Our target was a response regulatory domain-containing protein from the Microgenomates group. Its site lay across helices and an adjoining loop, where phenylalanines sat among charged side chains.

The target sequence was: MAPENARVFLAEDDKSFRKFARRFIEGASHQVSVEVSTLGDAIVAIPRAKELGVNVAVVDGNLTADDTSGNDGDMLAAALRKEIPDIKIISFSGQPQSYGDVHISKGKFEDVKGLGETITKL

The binder began as this nanobody: QVQLQESGGGLVQAGGSLRLSCAASGSISSDNIMGWYRQAPGKLRELVAAISDDGYTFYADSVKGRFTISRDNAKNTVYLQMNSLKAEDTAVYYCNALIRVGGRLVEYWGQGTQVTVSS

The two are predicted to dock like this:
Amino acid sequence: MAPENARVFLAEDDKSFRKFARRFIEGASHQVSVEVSTLGDAIVAIPRAKELGVNVAVVDGNLTADDTSGNDGDMLAAALRKEIPDIKIISFSGQPQSYGDVHISKGKFEDVKGLGETITKL
Amino acid sequence: QVQLQESGGGLVQAGGSLRLSCAASGSISSDNIMGWYRQAPGKLRELVAAISDDGYTFYADSVKGRFTISRDNAKNTVYLQMNSLKAEDTAVYYCNALIRVGGRLVEYWGQGTQVTVSS
């Protein structure tokens, strides 16, 4: 069960969505413990995320410019689960993705606005 | 307590422009998001545009390229420049603010301003 004050790994390459996501996560009394904008930086950050007690990840499907396949999200989700087996993952993308436990659509502002509540309910 | 006051609505010809303003009263914390929603008769209220306190924006697909949201933090005021207006833009436009109070974002609404686009 995710706690009322989750410690969140946020991986999002778009500056606007990253800012909005952070605002909504923190606005529900959660903490963004790790914030990264590329797949490479995300992978490098996993050991620190484990040390910080990260228990939720919000993961964009595309963390590389010009890649719309969702492959980056799959790769990051697998790496996170390997190092943090109980982590809950929210896929945060324009299209639904299978790598997350729950999906939030970036195309619907009301879904993005509800990100903090979604984390609380994990 | 925060209050939101909209202005700038009215009647405009299709293809024309309007600029909406929304002034927020009171002390506004730095972690906030302001924006505009609209509601046409018989439809659900929908987001038009949002802007964070540090200037990051979101636009509904239906208004991208035609509407621009901006803000003046010194005046706690958000603006919506609406260009190339269409009949489907006819709606009541509501100012919205999500303002951090303690550890949570609290939502505030204005009373709305009517925008009517005639052909």

Every structure and binding outcome here was computed, and none was measured. Residues were numbered sequentially along each chain, without antibody conventions.

We began with T57K and L98V. The binder's Thr57, in CDR2, grazed target Ser16 and Phe20, while Leu98, in CDR3, rested against target Phe24 and Lys113. The prediction was a loss in affinity, so the start remained our baseline. Lys57 only brushed Ser16, and Val98 scarcely reached its partners; either substitution could have been responsible.

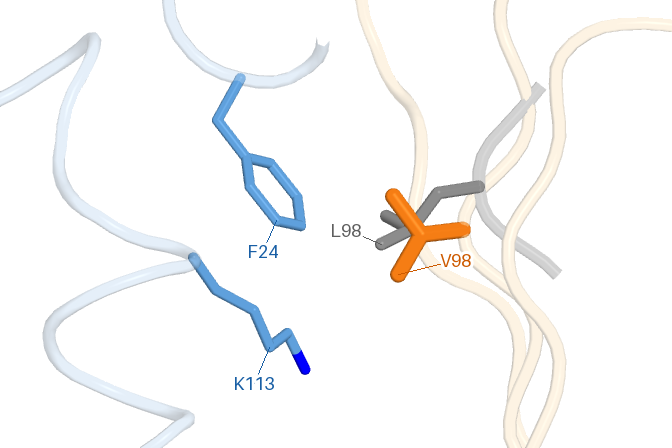
L98V beside target Phe24 and Lys113, with the old side chain gray, the new one orange and target residues blue. The close-ups each come from a single predicted structure, whose polar contacts are dashed; only those that persist from model to model count as bonds in the text.

Next came L98V alone, shortening that same leucine. This made the nanobody a worse predicted binder. Valine again hardly met target Phe24 and Lys113, and CDR3 lost hydrogen bonds elsewhere, suggesting that leucine's reach helped seat the loop.

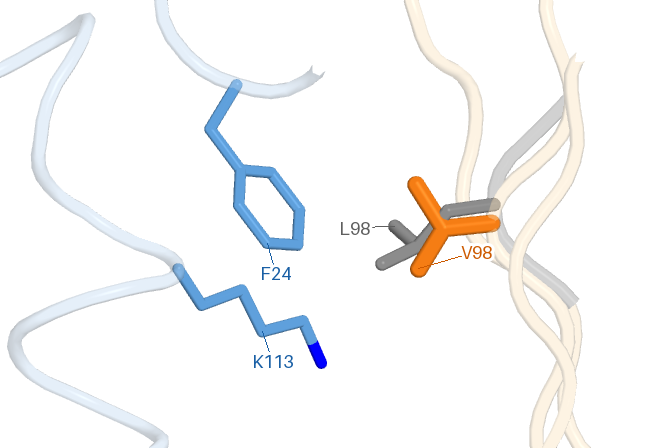
L98V with target Phe24 and Lys113.

S52D replaced a CDR2 serine that skimmed target Phe20. The variant showed improved predicted binding and became the baseline. Asp52 lay against Phe20 and formed a salt bridge with target Arg23, while the binder's Asp54 lost its bridge to that arginine and Asp53 gained one to target Lys19. Extra negative charge probably suited this basic patch.

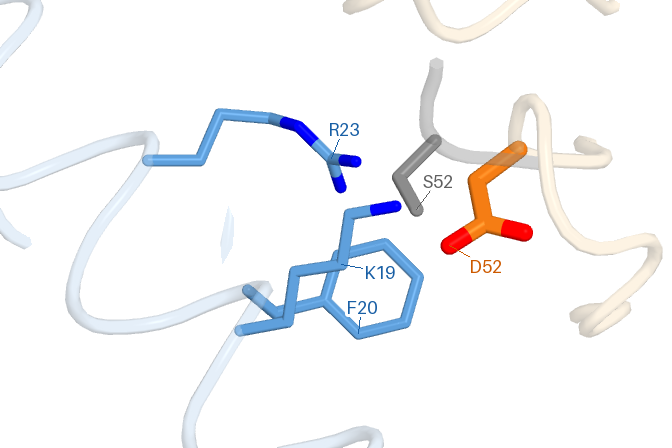
S52D with target Lys19, Phe20 and Arg23.

Then came Y56F with R100M. The binder's Tyr56, in CDR2, contacted target Ser16, Phe17 and Phe20, and Arg100, in CDR3, hydrogen-bonded to the backbone of target Arg23. The pair seemed about neutral for modelled binding and was set aside. Phe56 kept the same partners, and Met100 traded the hydrogen bond for packing against Arg23, perhaps an even exchange.

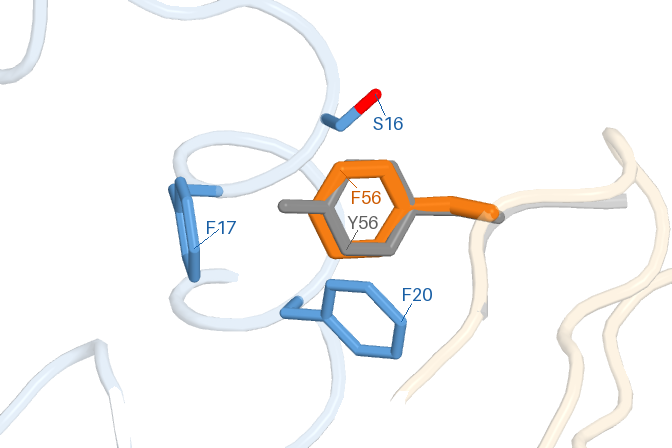
Y56F with target Ser16, Phe17 and Phe20.

D31W and L105Q altered CDR1's Asp31, salt-bridged to target Arg23, and CDR3's Leu105, which leaned on target Arg23 and Phe24. The prediction: a worse binder. Trp31 touched Arg23 without pairing its charge, and Gln105 shifted to target Gly27, hydrogen-bonding to its backbone. Losing either the salt bridge or the hydrophobic contact might have mattered.

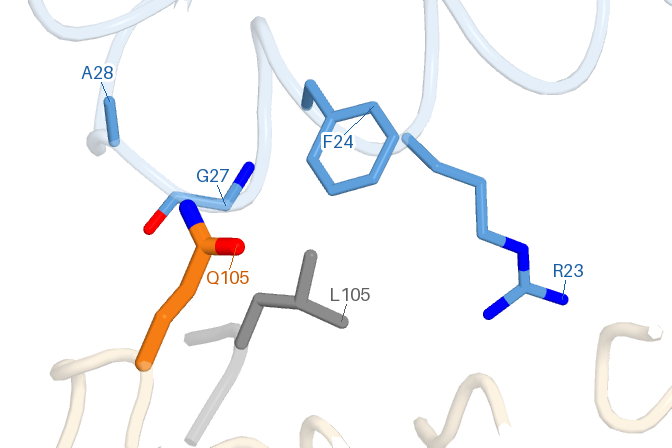
L105Q with target Arg23, Phe24, Gly27 and Ala28.

F58Y and L105I changed that leucine again, along with CDR2's Phe58, which sat against target Phe17, Phe20 and Phe109. Predicted affinity rose, and both substitutions joined the baseline. Tyr58 gave up Phe17 but reached the target loop at Gly107 and Lys108, hydrogen-bonding to the Lys106 backbone. Ile105 kept leucine's partners and added packing and a backbone hydrogen bond with target Gly27. Either new attachment could have helped.

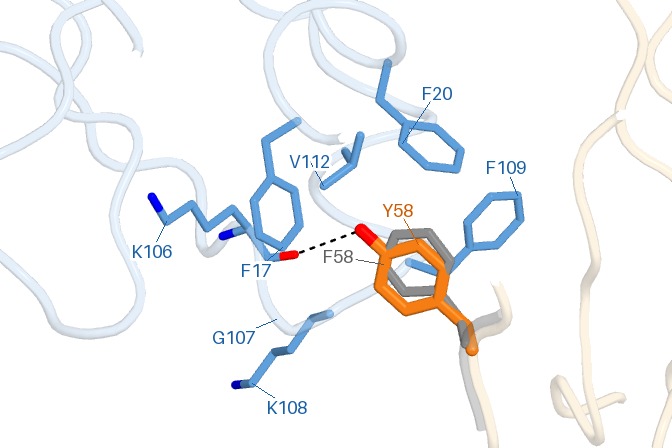
F58Y with target Phe17, Phe20 and Lys106 through Phe109.

L98F and G103Y enlarged two CDR3 residues: Leu98, now touching target Phe24, Phe109 and Lys113, and Gly103, which grazed target Glu26 and Gly27. They made predicted binding far worse. No reliable arrangement of the complex emerged, so crowding by the new rings was only a guess.

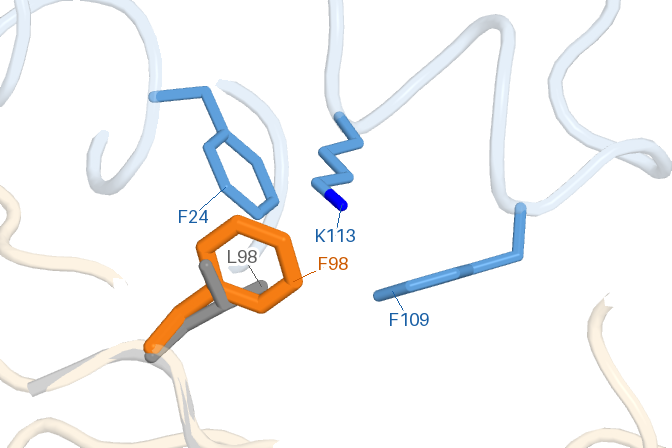
L98F overlaid on the baseline pose, with target Phe24, Phe109 and Lys113.

A50S and Y58A changed CDR2's Ala50, which lay against target Phe109, and Tyr58, with its hold on the target loop. This variant showed greatly reduced predicted binding. Its placement was uncertain; removing the ring or putting a hydroxyl beside Phe109 plausibly weakened the hydrophobic packing.

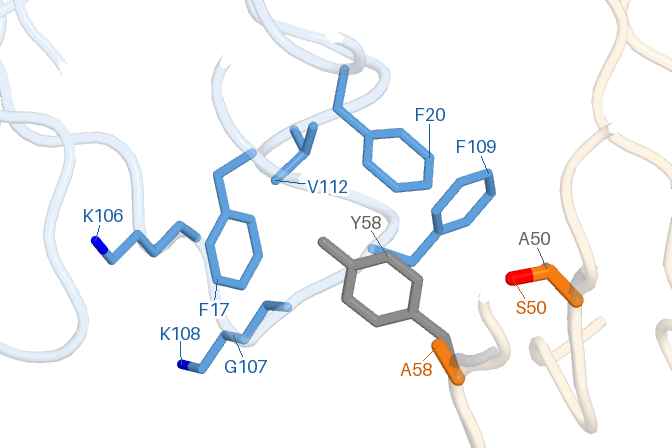
Y58A and A50S overlaid on the baseline pose, with target Phe17, Phe20 and Lys106 through Phe109.

Y58H alone replaced the tyrosine spanning target Phe20, Phe109 and the loop. It seemed to hurt modelled binding badly. The new contacts could not be trusted, but histidine, smaller and more polar, probably could not match tyrosine's packing and reach.

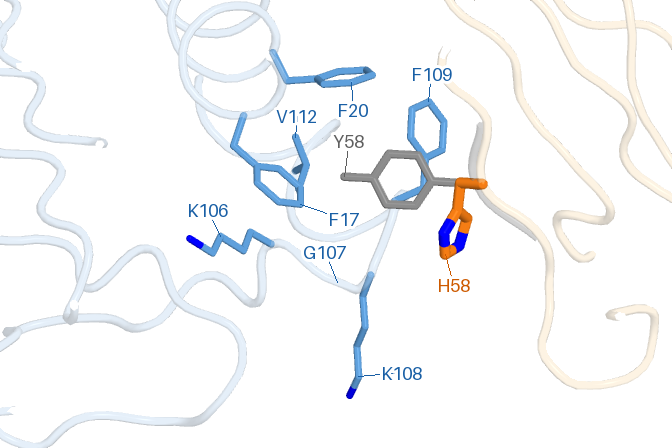
Y58H overlaid on the baseline pose, with target Phe20 and Lys106 through Phe109.

D31W then returned by itself, replacing the aspartate paired with target Arg23. The prediction: a far worse binder. There was no dependable structure, but both variants carrying Trp31 had now lost ground, consistent with a need for charge or a dislike of bulk there.

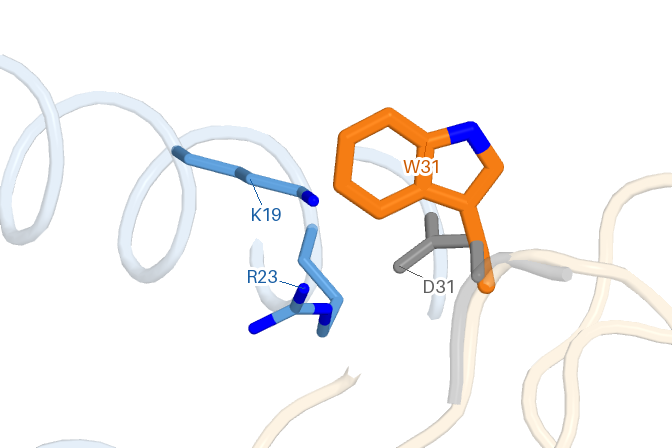
D31W overlaid on the baseline pose, with target Lys19 and Arg23.

A50I and Y58F revisited the alanine beside target Phe109 and the tyrosine bonded to target Lys106. Predicted affinity fell far below the baseline. Ile50 added contact with target Phe20, while Phe58 touched only Phe17 and Phe109, and CDR3 lost hydrogen bonds to the target backbone. The missing hydroxyl or the bulkier isoleucine may have unsettled the fit.

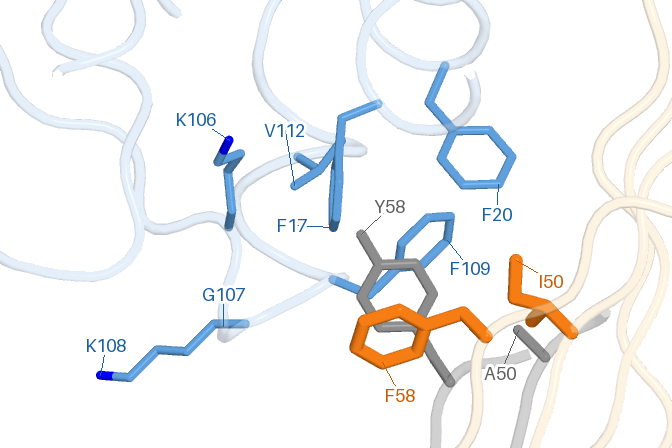
Y58F and A50I with target Phe17, Phe20, Lys106 and Phe109.

I33Y and L98P changed CDR1's Ile33, nestled among target Phe20, Arg23, Phe24 and Phe109, and Leu98, which shared the latter two partners. They made computed binding much worse. No pose was convincing, though tyrosine might have been too large, or proline might have distorted CDR3.

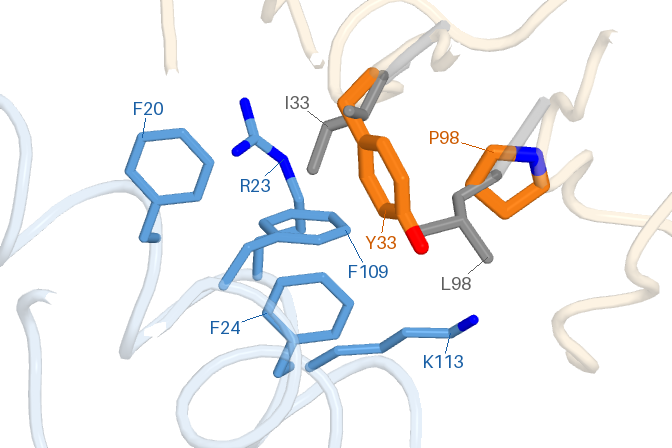
I33Y and L98P overlaid on the baseline pose, with target Phe20, Arg23, Phe24, Phe109 and Lys113.

I33N and R100H replaced that same isoleucine and the arginine bonded to the backbone of target Arg23. The variant showed sharply reduced predicted binding. Its contacts were uncertain; polar asparagine probably suited the phenylalanines poorly, although histidine could have contributed.

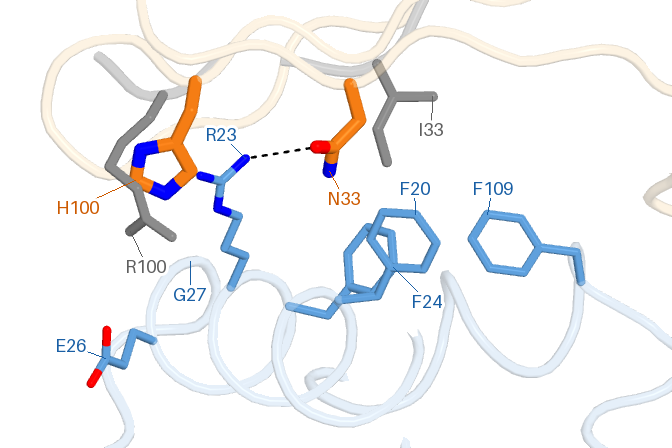
I33N and R100H with target Phe20, Arg23, Phe24, Glu26 and Phe109.

Y56F and R100M reappeared, now alongside Tyr58 and Ile105. The binder's Tyr56 still met target Ser16, Phe17 and Phe20, and Arg100 still bonded to the target's Arg23 backbone. This time the pair seemed to help modelled binding, and it entered the baseline. Phe56 kept its partners, Met100 and Asp52 both gained packing against Arg23, and Ile105 lost its backbone hydrogen bond. The contacts did not clearly explain the different outcome, which suggested a dependence on the surrounding sequence.

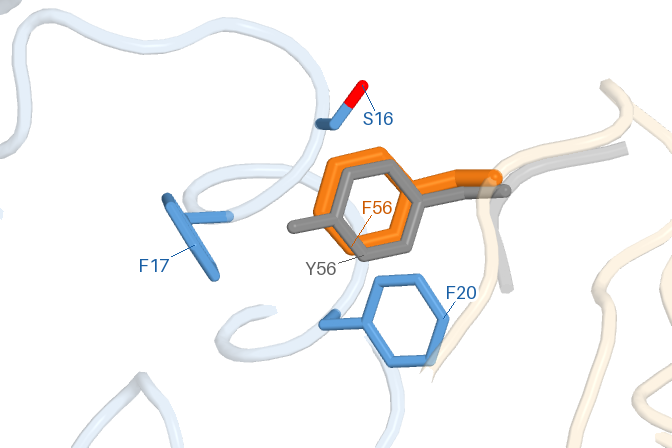
Y56F with target Ser16, Phe17 and Phe20.

F56L exchanged the ring lying against target Ser16, Phe17 and Phe20 for a branched side chain. The prediction: a much worse binder. Leu56 retained only Ser16, and the binder's Asp52 and Tyr58 also lost their packing against Phe20. Since tyrosine and phenylalanine had both reached the target's rings, a broad aromatic face was probably what counted.

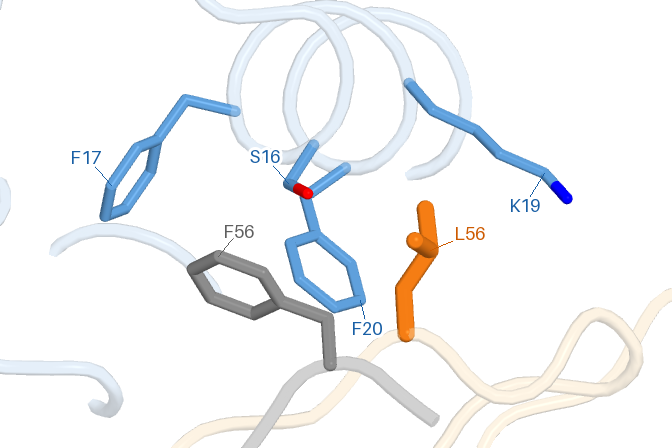
F56L with target Ser16, Phe17, Lys19 and Phe20.

The best design therefore carried S52D, Y56F, F58Y, R100M and L105I. It was predicted to bind far better than the start, with a confidently modelled interface.

Its sequence was: QVQLQESGGGLVQAGGSLRLSCAASGSISSDNIMGWYRQAPGKLRELVAAIDDDGFTYYADSVKGRFTISRDNAKNTVYLQMNSLKAEDTAVYYCNALIMVGGRIVEYWGQGTQVTVSS

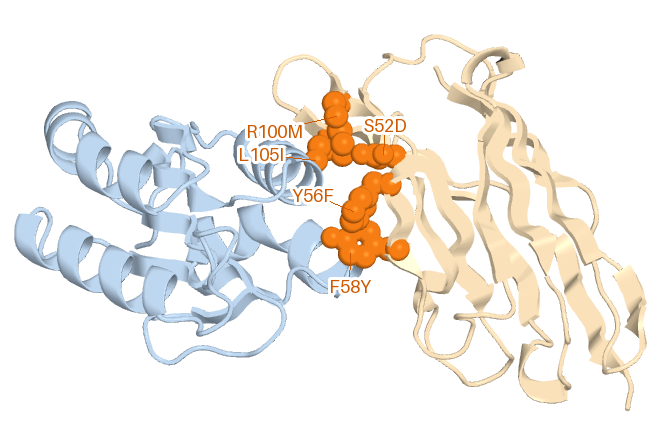
The final complex, with the target pale blue, the binder pale orange and side chains differing from the start as orange spheres.

So what did this target want? The predictions favored hydrophobic cover for its Phe17, Phe20, Phe24 and Phe109, supplied by the binder's Ile33, small Ala50, Leu98 and Ile105, an aromatic ring at 56, and a tyrosine at 58 that also reached the loop backbone. Alongside, they favored aspartates at binder positions 31 and 52 through 54, facing target Lys19 and Arg23. The binder's Tyr37, Leu47 and Glu107 also made contacts but were never varied.

The predictions disfavored valine at binder position 98, leucine at 56, histidine at 58 and tryptophan at 31. Larger or more polar residues at 33 and 50 also looked best avoided, though they were only tried in pairs.